# Reshaping a Binder for Spermatogenesis-Associated Protein 4

The target is spermatogenesis-associated protein 4 from Cnidaria, possibly a single domain of it.

Target sequence: MAHVLPREVLKWLQSLELSYPIHNSKRDFSNGYLIAEIFSWYYPQEIQIHMFQNGKSIESKISNWSLLQKLFNRLAFNIPKEEIDATIHCKSGAAVLLLQRIYMTLTQRSVPAFVESDIDF

Starting binder sequence: SLSPEEQERMREILKPYLREYIQRARERGDLAEVVDKVIDIKEEFEELIRRGELTPESLERLLEKLPQ

The two are predicted to dock like this:
């Protein structure tokens, strides 16, 4: 089950009162909206959440991820472009990998089960 | 027990306190320590709802558990 969120990451996400439930992480995080909400809890002055939309259209995804990439650059949050692209395209394991990286960065904690080599895009 | 509207109002009261707690931890560099506390507070809030014990008084006692 390399493509299931670790329990500690899931409990953390649930504590943030996100606007939409997490039922299928690869679909639910594909458009970037929930990721923007996560960052709004830690950097509320750096992000204008009203500029994001939880839409399925390619236009919503492109707009949201453009805003997120600018935020990531400002915060020096280095995500391989391949992982962003894989998340946008709902590739197996991509959202889980991304959320583990976000968890470790924002909470300053490690994920004991995190093994980057187990994920192939 | 509380109606869905009353539960939502109590969540809206709780949320700013948790956001502020996380912000203070970010400013101090204590983020790793506060993650478990945020999770514990949220889980206790949901338990109060489940038991029908959520009141303004029990919410206030819960919020007092957040360190300054």
């Amino acid at each position: 089950m390399a493509h299931v969120l670790p329990r500690e990451v899931l409990k953390w996400l649930q504590s943030l009162e996100l606007s939409y439930p997490i039922h299928n992480s690869k679909r639910d995080f594909s458009n970037g909206y929930l990721i923007a909400e996560i960052f709004s809890w830690y950097y509320p002055q750096e992000i204008q959440i009203h500029m994001f939309q939880n839409g399925k259209s390619i236009e919503s995804k492109i707009s949201n991820w453009s805003l997120l990439q600018k935020l990531f650059n400002r915060l020096a949050f280095n995500i391989p472009k391949e992982e962003i692209d894989a998340t946008i395209h709902c590739k197996s394991g991509a959202a889980v990998l991304l959320l583990q990286r976000i968890y470790m960065t924002l909470t300053q904690r490690s994920v004991p089960a995190f093994v980057e080599s187990d994920i192939d895009f | 027990s509380l109606s869905p509207e009353e539960q939502e109002r109590m969540r809206e009261i709780l949320k700013p306190y948790l956001r502020e707690y996380i912000q203070r931890a970010r400013e101090r560099g204590d983020l790793a320590e506060v993650v478990d506390k945020v999770i514990d507070i949220k889980e206790e809030f949901e338990e109060l709802i489940r038991r029908g014990e959520l009141t303004p008084e029990s919410l206030e006692r819960l919020l007092e558990k957040l360190p300054q």

Every structure here, and every verdict on binding, is computed from how a structure prediction model judges the interface; nothing has been measured.

## 1. I39V

What happens when Ile39, in the binder's second helix, becomes valine? The replacement is predicted to be severely damaging, so the parent sequence stays as it was. Ile39 rests against the target's Lys11 and Trp12. With Val39 the model no longer settles on a reliable placement. Valine is nonpolar too but smaller, so it probably fills less of the space beside Trp12.

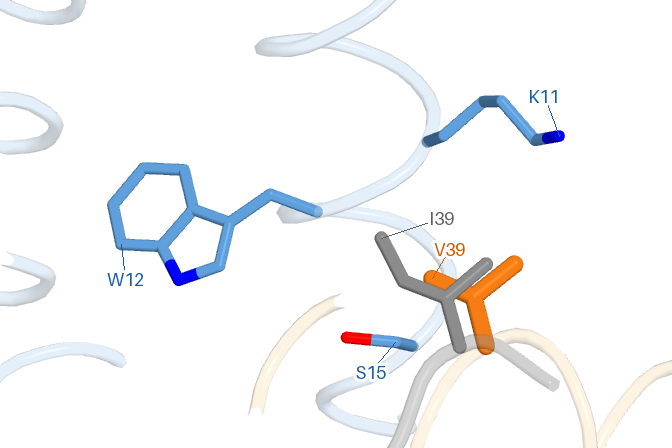
Close-up of I39V, with the old side chain in gray, the new one in orange and the target's Lys11, Trp12 and Ser15 in blue. Throughout, dashed lines are the polar contacts of just the one model drawn; some don't hold up in repeat predictions, and the text doesn't count them.

## 2. E46Y

Glu46, further along helix 2, sits near the target's Glu17. What does tyrosine do there? Computed binding goes down sharply, and the parent sequence is kept. The replacement removes a pair of like charges and gives Tyr46 a hydrogen bond to Glu17. Elsewhere, though, the binder's Lys15 loses its contact with Trp41, and Gln23 loses its hydrogen bonds to the backbone of Trp41 and Tyr42. The local gain apparently does not make up for those losses.

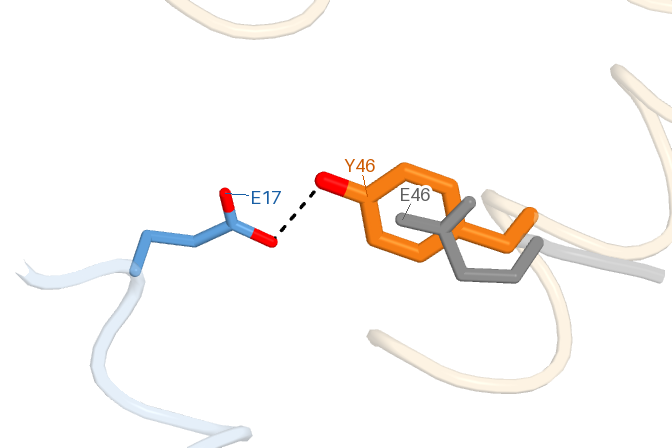
Close-up of E46Y beside the target's Glu17.

## 3. V38Y

Can Val38, in helix 2, be exchanged for tyrosine? The predicted effect is strongly negative, and the parent sequence is unchanged. Val38 makes only slight contact with the target's Ser15, and the variant has no dependable pose from which to read new contacts. Tyrosine is much larger than valine, so crowding is a reasonable suspicion.

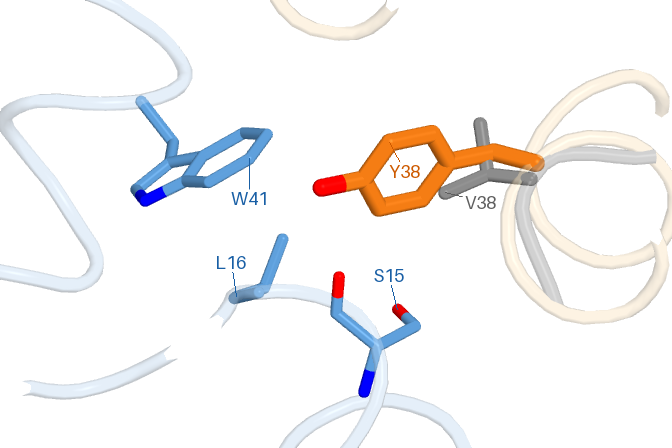
Close-up of V38Y, laid onto the earlier design's pose, near the target's Ser15, Leu16 and Trp41.

## 4. D36E

Asp36 lies in helix 2. Does glutamate, which carries the same charge, serve equally well? No: the replacement is expected to reduce affinity greatly, and Asp36 remains. Asp36 forms a salt bridge with the target's Arg109, but the model cannot place the Glu36 variant with confidence. Since the charge is the same, the likely culprit is the longer side chain.

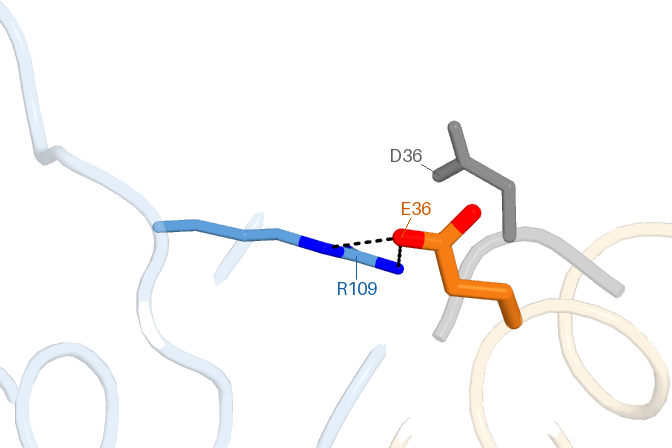
Close-up of D36E beside the target's Arg109.

## 5. V35D

One position earlier in helix 2, what if Val35 becomes aspartate? The change is predicted to be highly damaging and is not carried forward. Val35 lies against the target's Thr107 and Arg109. An acid might be expected to attract Arg109, yet no trustworthy pose emerges. A charged group is probably a poor substitute for valine's nonpolar packing.

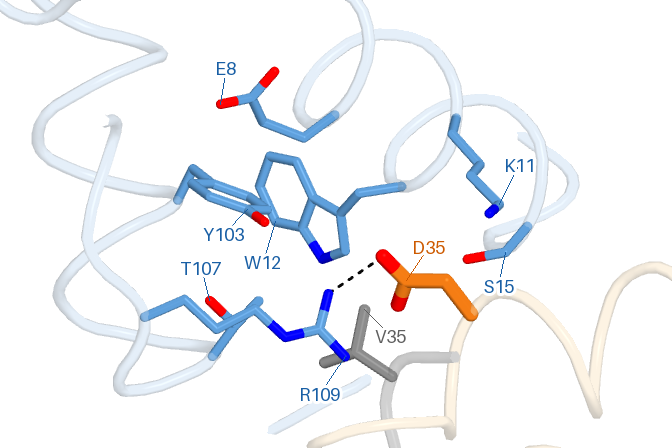
Close-up of V35D, with target residues including Trp12, Tyr103, Thr107 and Arg109.

## 6. R26Y

Arg26 sits near the end of helix 1. How does tyrosine fare in its place? Computed binding drops steeply, leaving the parent sequence as it was. Arg26 hydrogen-bonds to the backbone of the target's Tyr42 and lies against Tyr43. The variant yields no pose firm enough to compare, so the contacts do not show why tyrosine fails.

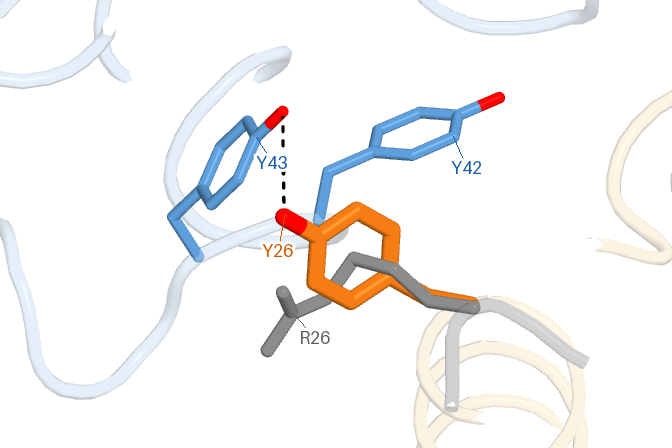
Close-up of R26Y near the target's Tyr42 and Tyr43.

## 7. K15R

Lys15 is in helix 1. Is arginine, also positively charged, an equal exchange? The predicted effect is negative, though less severe than a collapse of the interface, and lysine stays. Arg15 still lies against the target's Trp41, as Lys15 does. Around it, the binder's Val35 gains contact with Trp12 and Val38 with Ser15. However, Leu18 loses Trp41, Gln23 loses its hydrogen bond to the Trp41 backbone, and Ala32 loses its packing on Gln108. The bulkier arginine may shift the binder slightly.

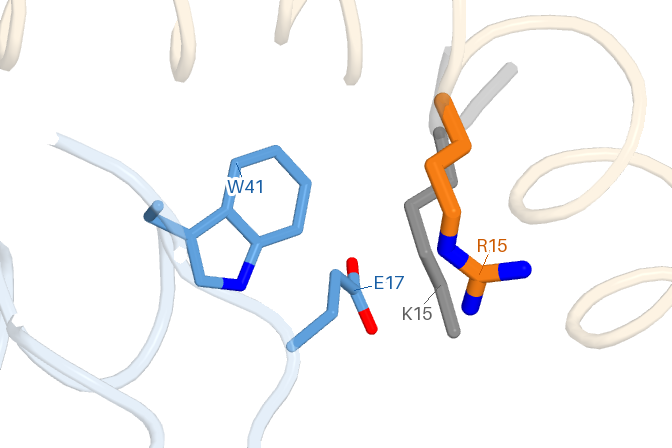
Close-up of K15R near the target's Glu17 and Trp41.

## 8. R26I + L31W + V38S + I39V

What if four positions change together: Arg26 to isoleucine in helix 1, and Leu31 to tryptophan, Val38 to serine and Ile39 to valine in helix 2? The combination is predicted to be very damaging, and none of it is kept. In the parent sequence, Arg26 meets Tyr42 and Tyr43, Leu31 packs on Tyr42, Thr107 and Gln108, Val38 grazes Ser15, and Ile39 covers Lys11 and Trp12. None of these contacts can be confirmed in the variant. I39V is harmful alone, but the other three replacements cannot be judged separately.

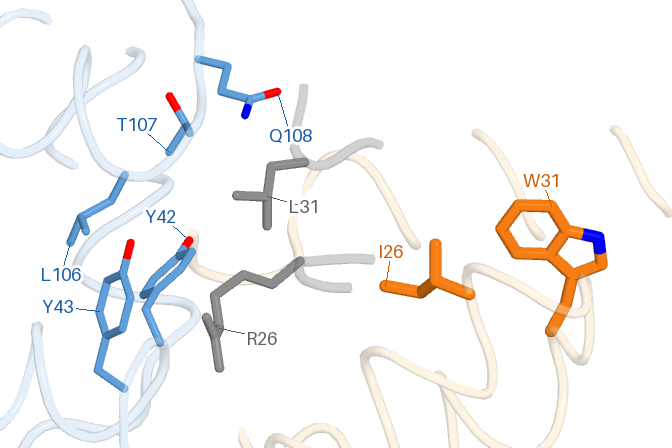
Close-up of L31W and R26I, laid onto the earlier design's pose, near target residues including Tyr42, Tyr43, Thr107 and Gln108.

## 9. I13R

Ile13, in helix 1, has no steady contact with the target. Does arginine there matter? It is predicted to be advantageous, by a clear margin, and Arg13 joins the parent sequence. The new side chain has no steady target contact either, so the interface does not explain the gain.

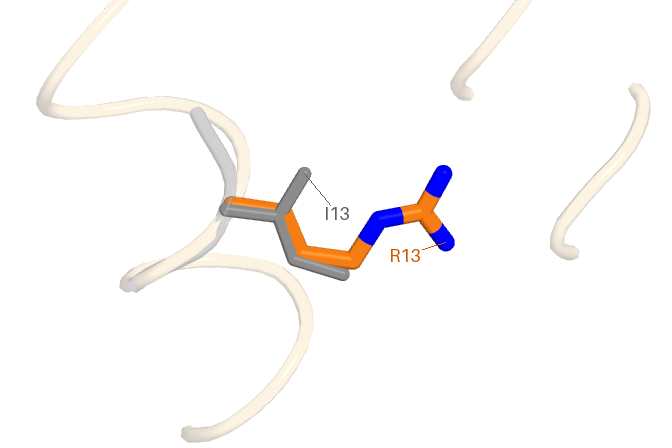
Close-up of I13R, where no target residue is close enough to be drawn.

## 10. G29A

Gly29 occupies the loop between the helices. Is one extra methyl group acceptable? Computed binding goes down heavily, so glycine is retained. Both residues only brush the target's Gln108, and the binder's Arg11 even gains packing against Glu17. The listed contacts do not account for the loss.

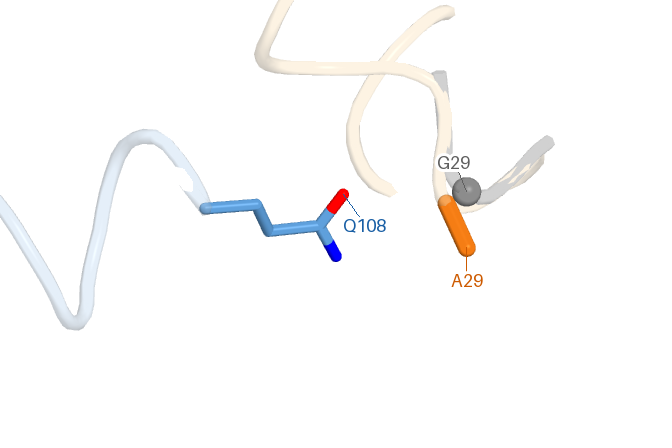
Close-up of G29A near the target's Gln108.

## 11. A32H

Ala32 opens onto the target near the start of helix 2. Can it become histidine? The replacement is tolerated, with next to no predicted change, and the parent sequence keeps alanine. Both residues share backbone hydrogen bonding with the target's Thr107 and pack on Gln108; His32 also shows a backbone hydrogen bond to Arg109. Because the backbone makes these bonds, the side chain may matter less here.

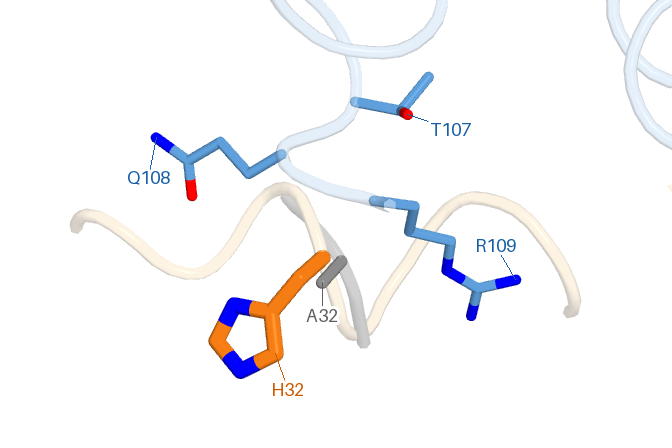
Close-up of A32H near the target's Thr107, Gln108 and Arg109.

## 12. Q23N

Gln23 is in helix 1. Will asparagine, with the same amide group on a shorter side chain, do the same job? It is expected to reduce affinity greatly, and glutamine stays. Gln23 hydrogen-bonds to the backbone of the target's Trp41 and Tyr42 and packs on Pro44. The Asn23 variant has no reliable pose, perhaps because its side chain falls short.

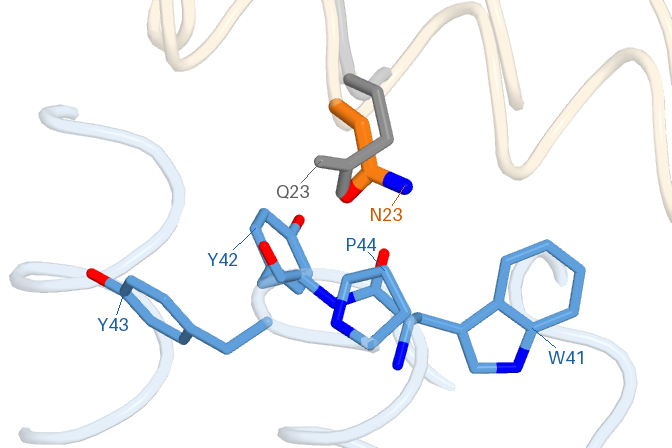
Close-up of Q23N near the target's Trp41, Tyr42, Tyr43 and Pro44.

## 13. R19K + L31M + V35E + V38I

How does the binder respond when Arg19 in helix 1 becomes lysine while, in helix 2, Leu31 becomes methionine, Val35 glutamate and Val38 isoleucine? The joint effect is predicted to be strongly negative, and all four are dropped. Before the change, Arg19 packs on Trp41, Leu31 on Tyr42, Thr107 and Gln108, and Val35 on Thr107 and Arg109, while Val38 barely reaches Ser15. The variant offers no confident replacement contacts. An acid at position 35 is again a suspect, but the group does not isolate it.

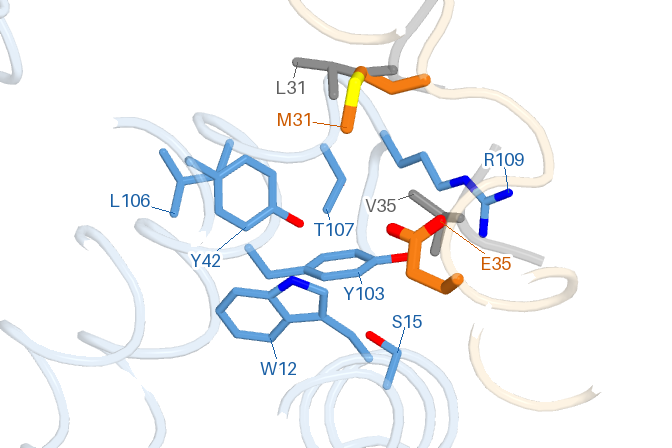
Close-up of L31M and V35E, with target residues including Tyr42, Thr107 and Arg109.

## 14. L31Q

Leu31 begins helix 2. What does glutamine do on its own? It is expected to enhance affinity by a large margin, so Gln31 enters the parent sequence. Leu31 packs on the target's Tyr42, Thr107 and Gln108; Gln31 keeps the last two but not Tyr42. A polar side chain probably suits polar Thr107 and Gln108 better than a greasy one.

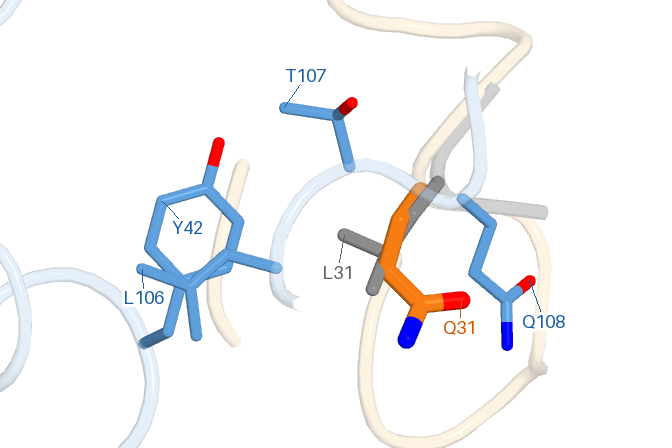
Close-up of L31Q near the target's Tyr42, Leu106, Thr107 and Gln108.

## 15. R26V + D30R + K37T + E46D

What do four simultaneous replacements bring: Arg26 to valine in helix 1, Asp30 to arginine in the loop, and Lys37 to threonine and Glu46 to aspartate in helix 2? Computed binding goes up clearly, and all four are carried forward. Val26 gives up a hydrogen bond to the Tyr42 backbone but still packs on Tyr42 and Tyr43. Arg30 lightly touches Gln108, Thr37 has no steady contact, and Asp46 remains near like-charged Glu17. Nearby, Gly29 and Gln31 gain backbone hydrogen bonds to Gln108, and Gln31 regains Tyr42, while Lys42 loses a hydrogen bond to the Gln14 backbone. The added contacts around Gln108 may help, but no single replacement can claim the credit.

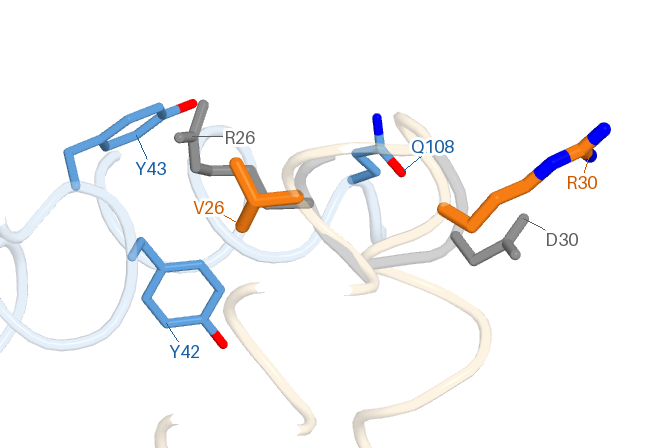
Close-up of R26V and D30R near the target's Tyr42, Tyr43 and Gln108.

## 16. L18F + R30E + V35L + I39R

What if Leu18 in helix 1 becomes phenylalanine, Arg30 in the loop glutamate, and Val35 and Ile39 in helix 2 leucine and arginine? The set is predicted to be severely damaging and is rejected. Leu18 packs on Trp41, Arg30 touches Gln108, Val35 meets Thr107 and Arg109, and Ile39 covers Lys11 and Trp12; the variant holds no dependable pose. Arg39 would bring positive charge close to Lys11, a plausible problem, though the blame cannot be divided.

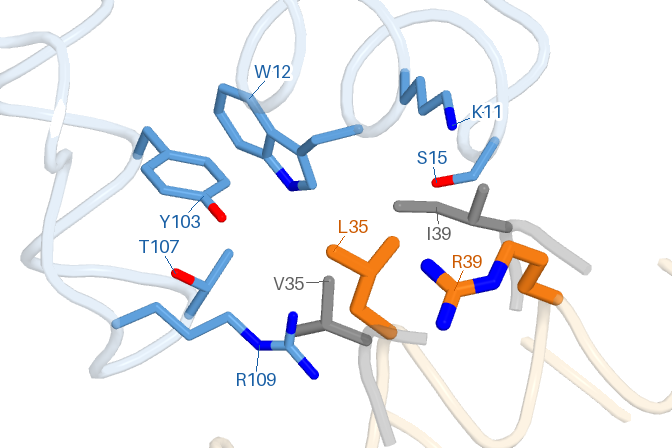
Close-up of V35L and I39R, with target residues including Lys11, Trp12, Thr107 and Arg109.

## The design that results

The best design is the parent sequence left standing after the last variant. It combines I13R, L31Q, R26V, D30R, K37T and E46D, and its predicted binding is far better than the starting binder's.

Final binder sequence: SLSPEEQERMRERLKPYLREYIQRAVERGRQAEVVDTVIDIKEEFDELIRRGELTPESLERLLEKLPQ

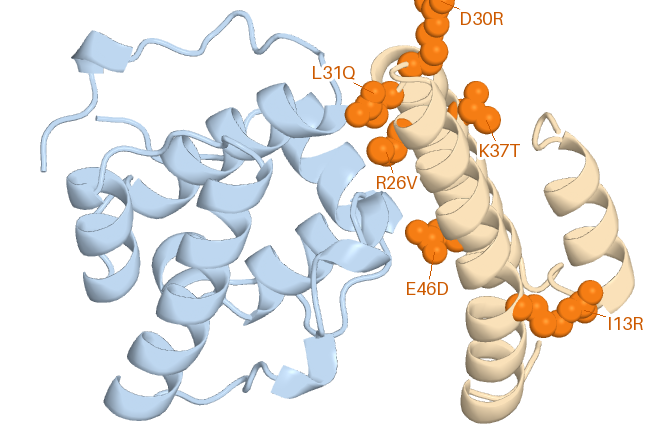
The whole final complex, with the target in pale blue, the binder in pale orange and the side chains that differ from the start as orange spheres.

## What this target wants from a binder

On helix 1, the predictions favor a face that covers the target's Trp41, Tyr42 and Tyr43. Lys15 is preferred to arginine, and Gln23 to the shorter asparagine. Leu18, Arg19 and Ile22 also line this face, but Leu18 and Arg19 were changed only within failing groups and Ile22 never was. At position 26, tyrosine is disfavored alone, while valine is acceptable within a successful group.

Where helix 2 begins, the target's Thr107 and Gln108 favor polar Gln31 over leucine. Gly29 is best left alone, and position 32 accepts either alanine or histidine.

Further along, Val35 should stay nonpolar, since aspartate is predicted to fail there; leucine remains unresolved. Asp36 pairs with Arg109 and does not tolerate the longer glutamate. Ile39 needs its full nonpolar bulk against Lys11 and Trp12, and Val38 has little room for tyrosine. Lys42 and Glu43, untested, form salt bridges with Glu17 and Lys11.

The predictions therefore favor matching size as closely as charge, and warn against trading a well-packed residue for one attractive new bond, as E46Y does. They also leave gaps: the benefit of Arg13 and the cost of Ala29 have no explanation in the contacts.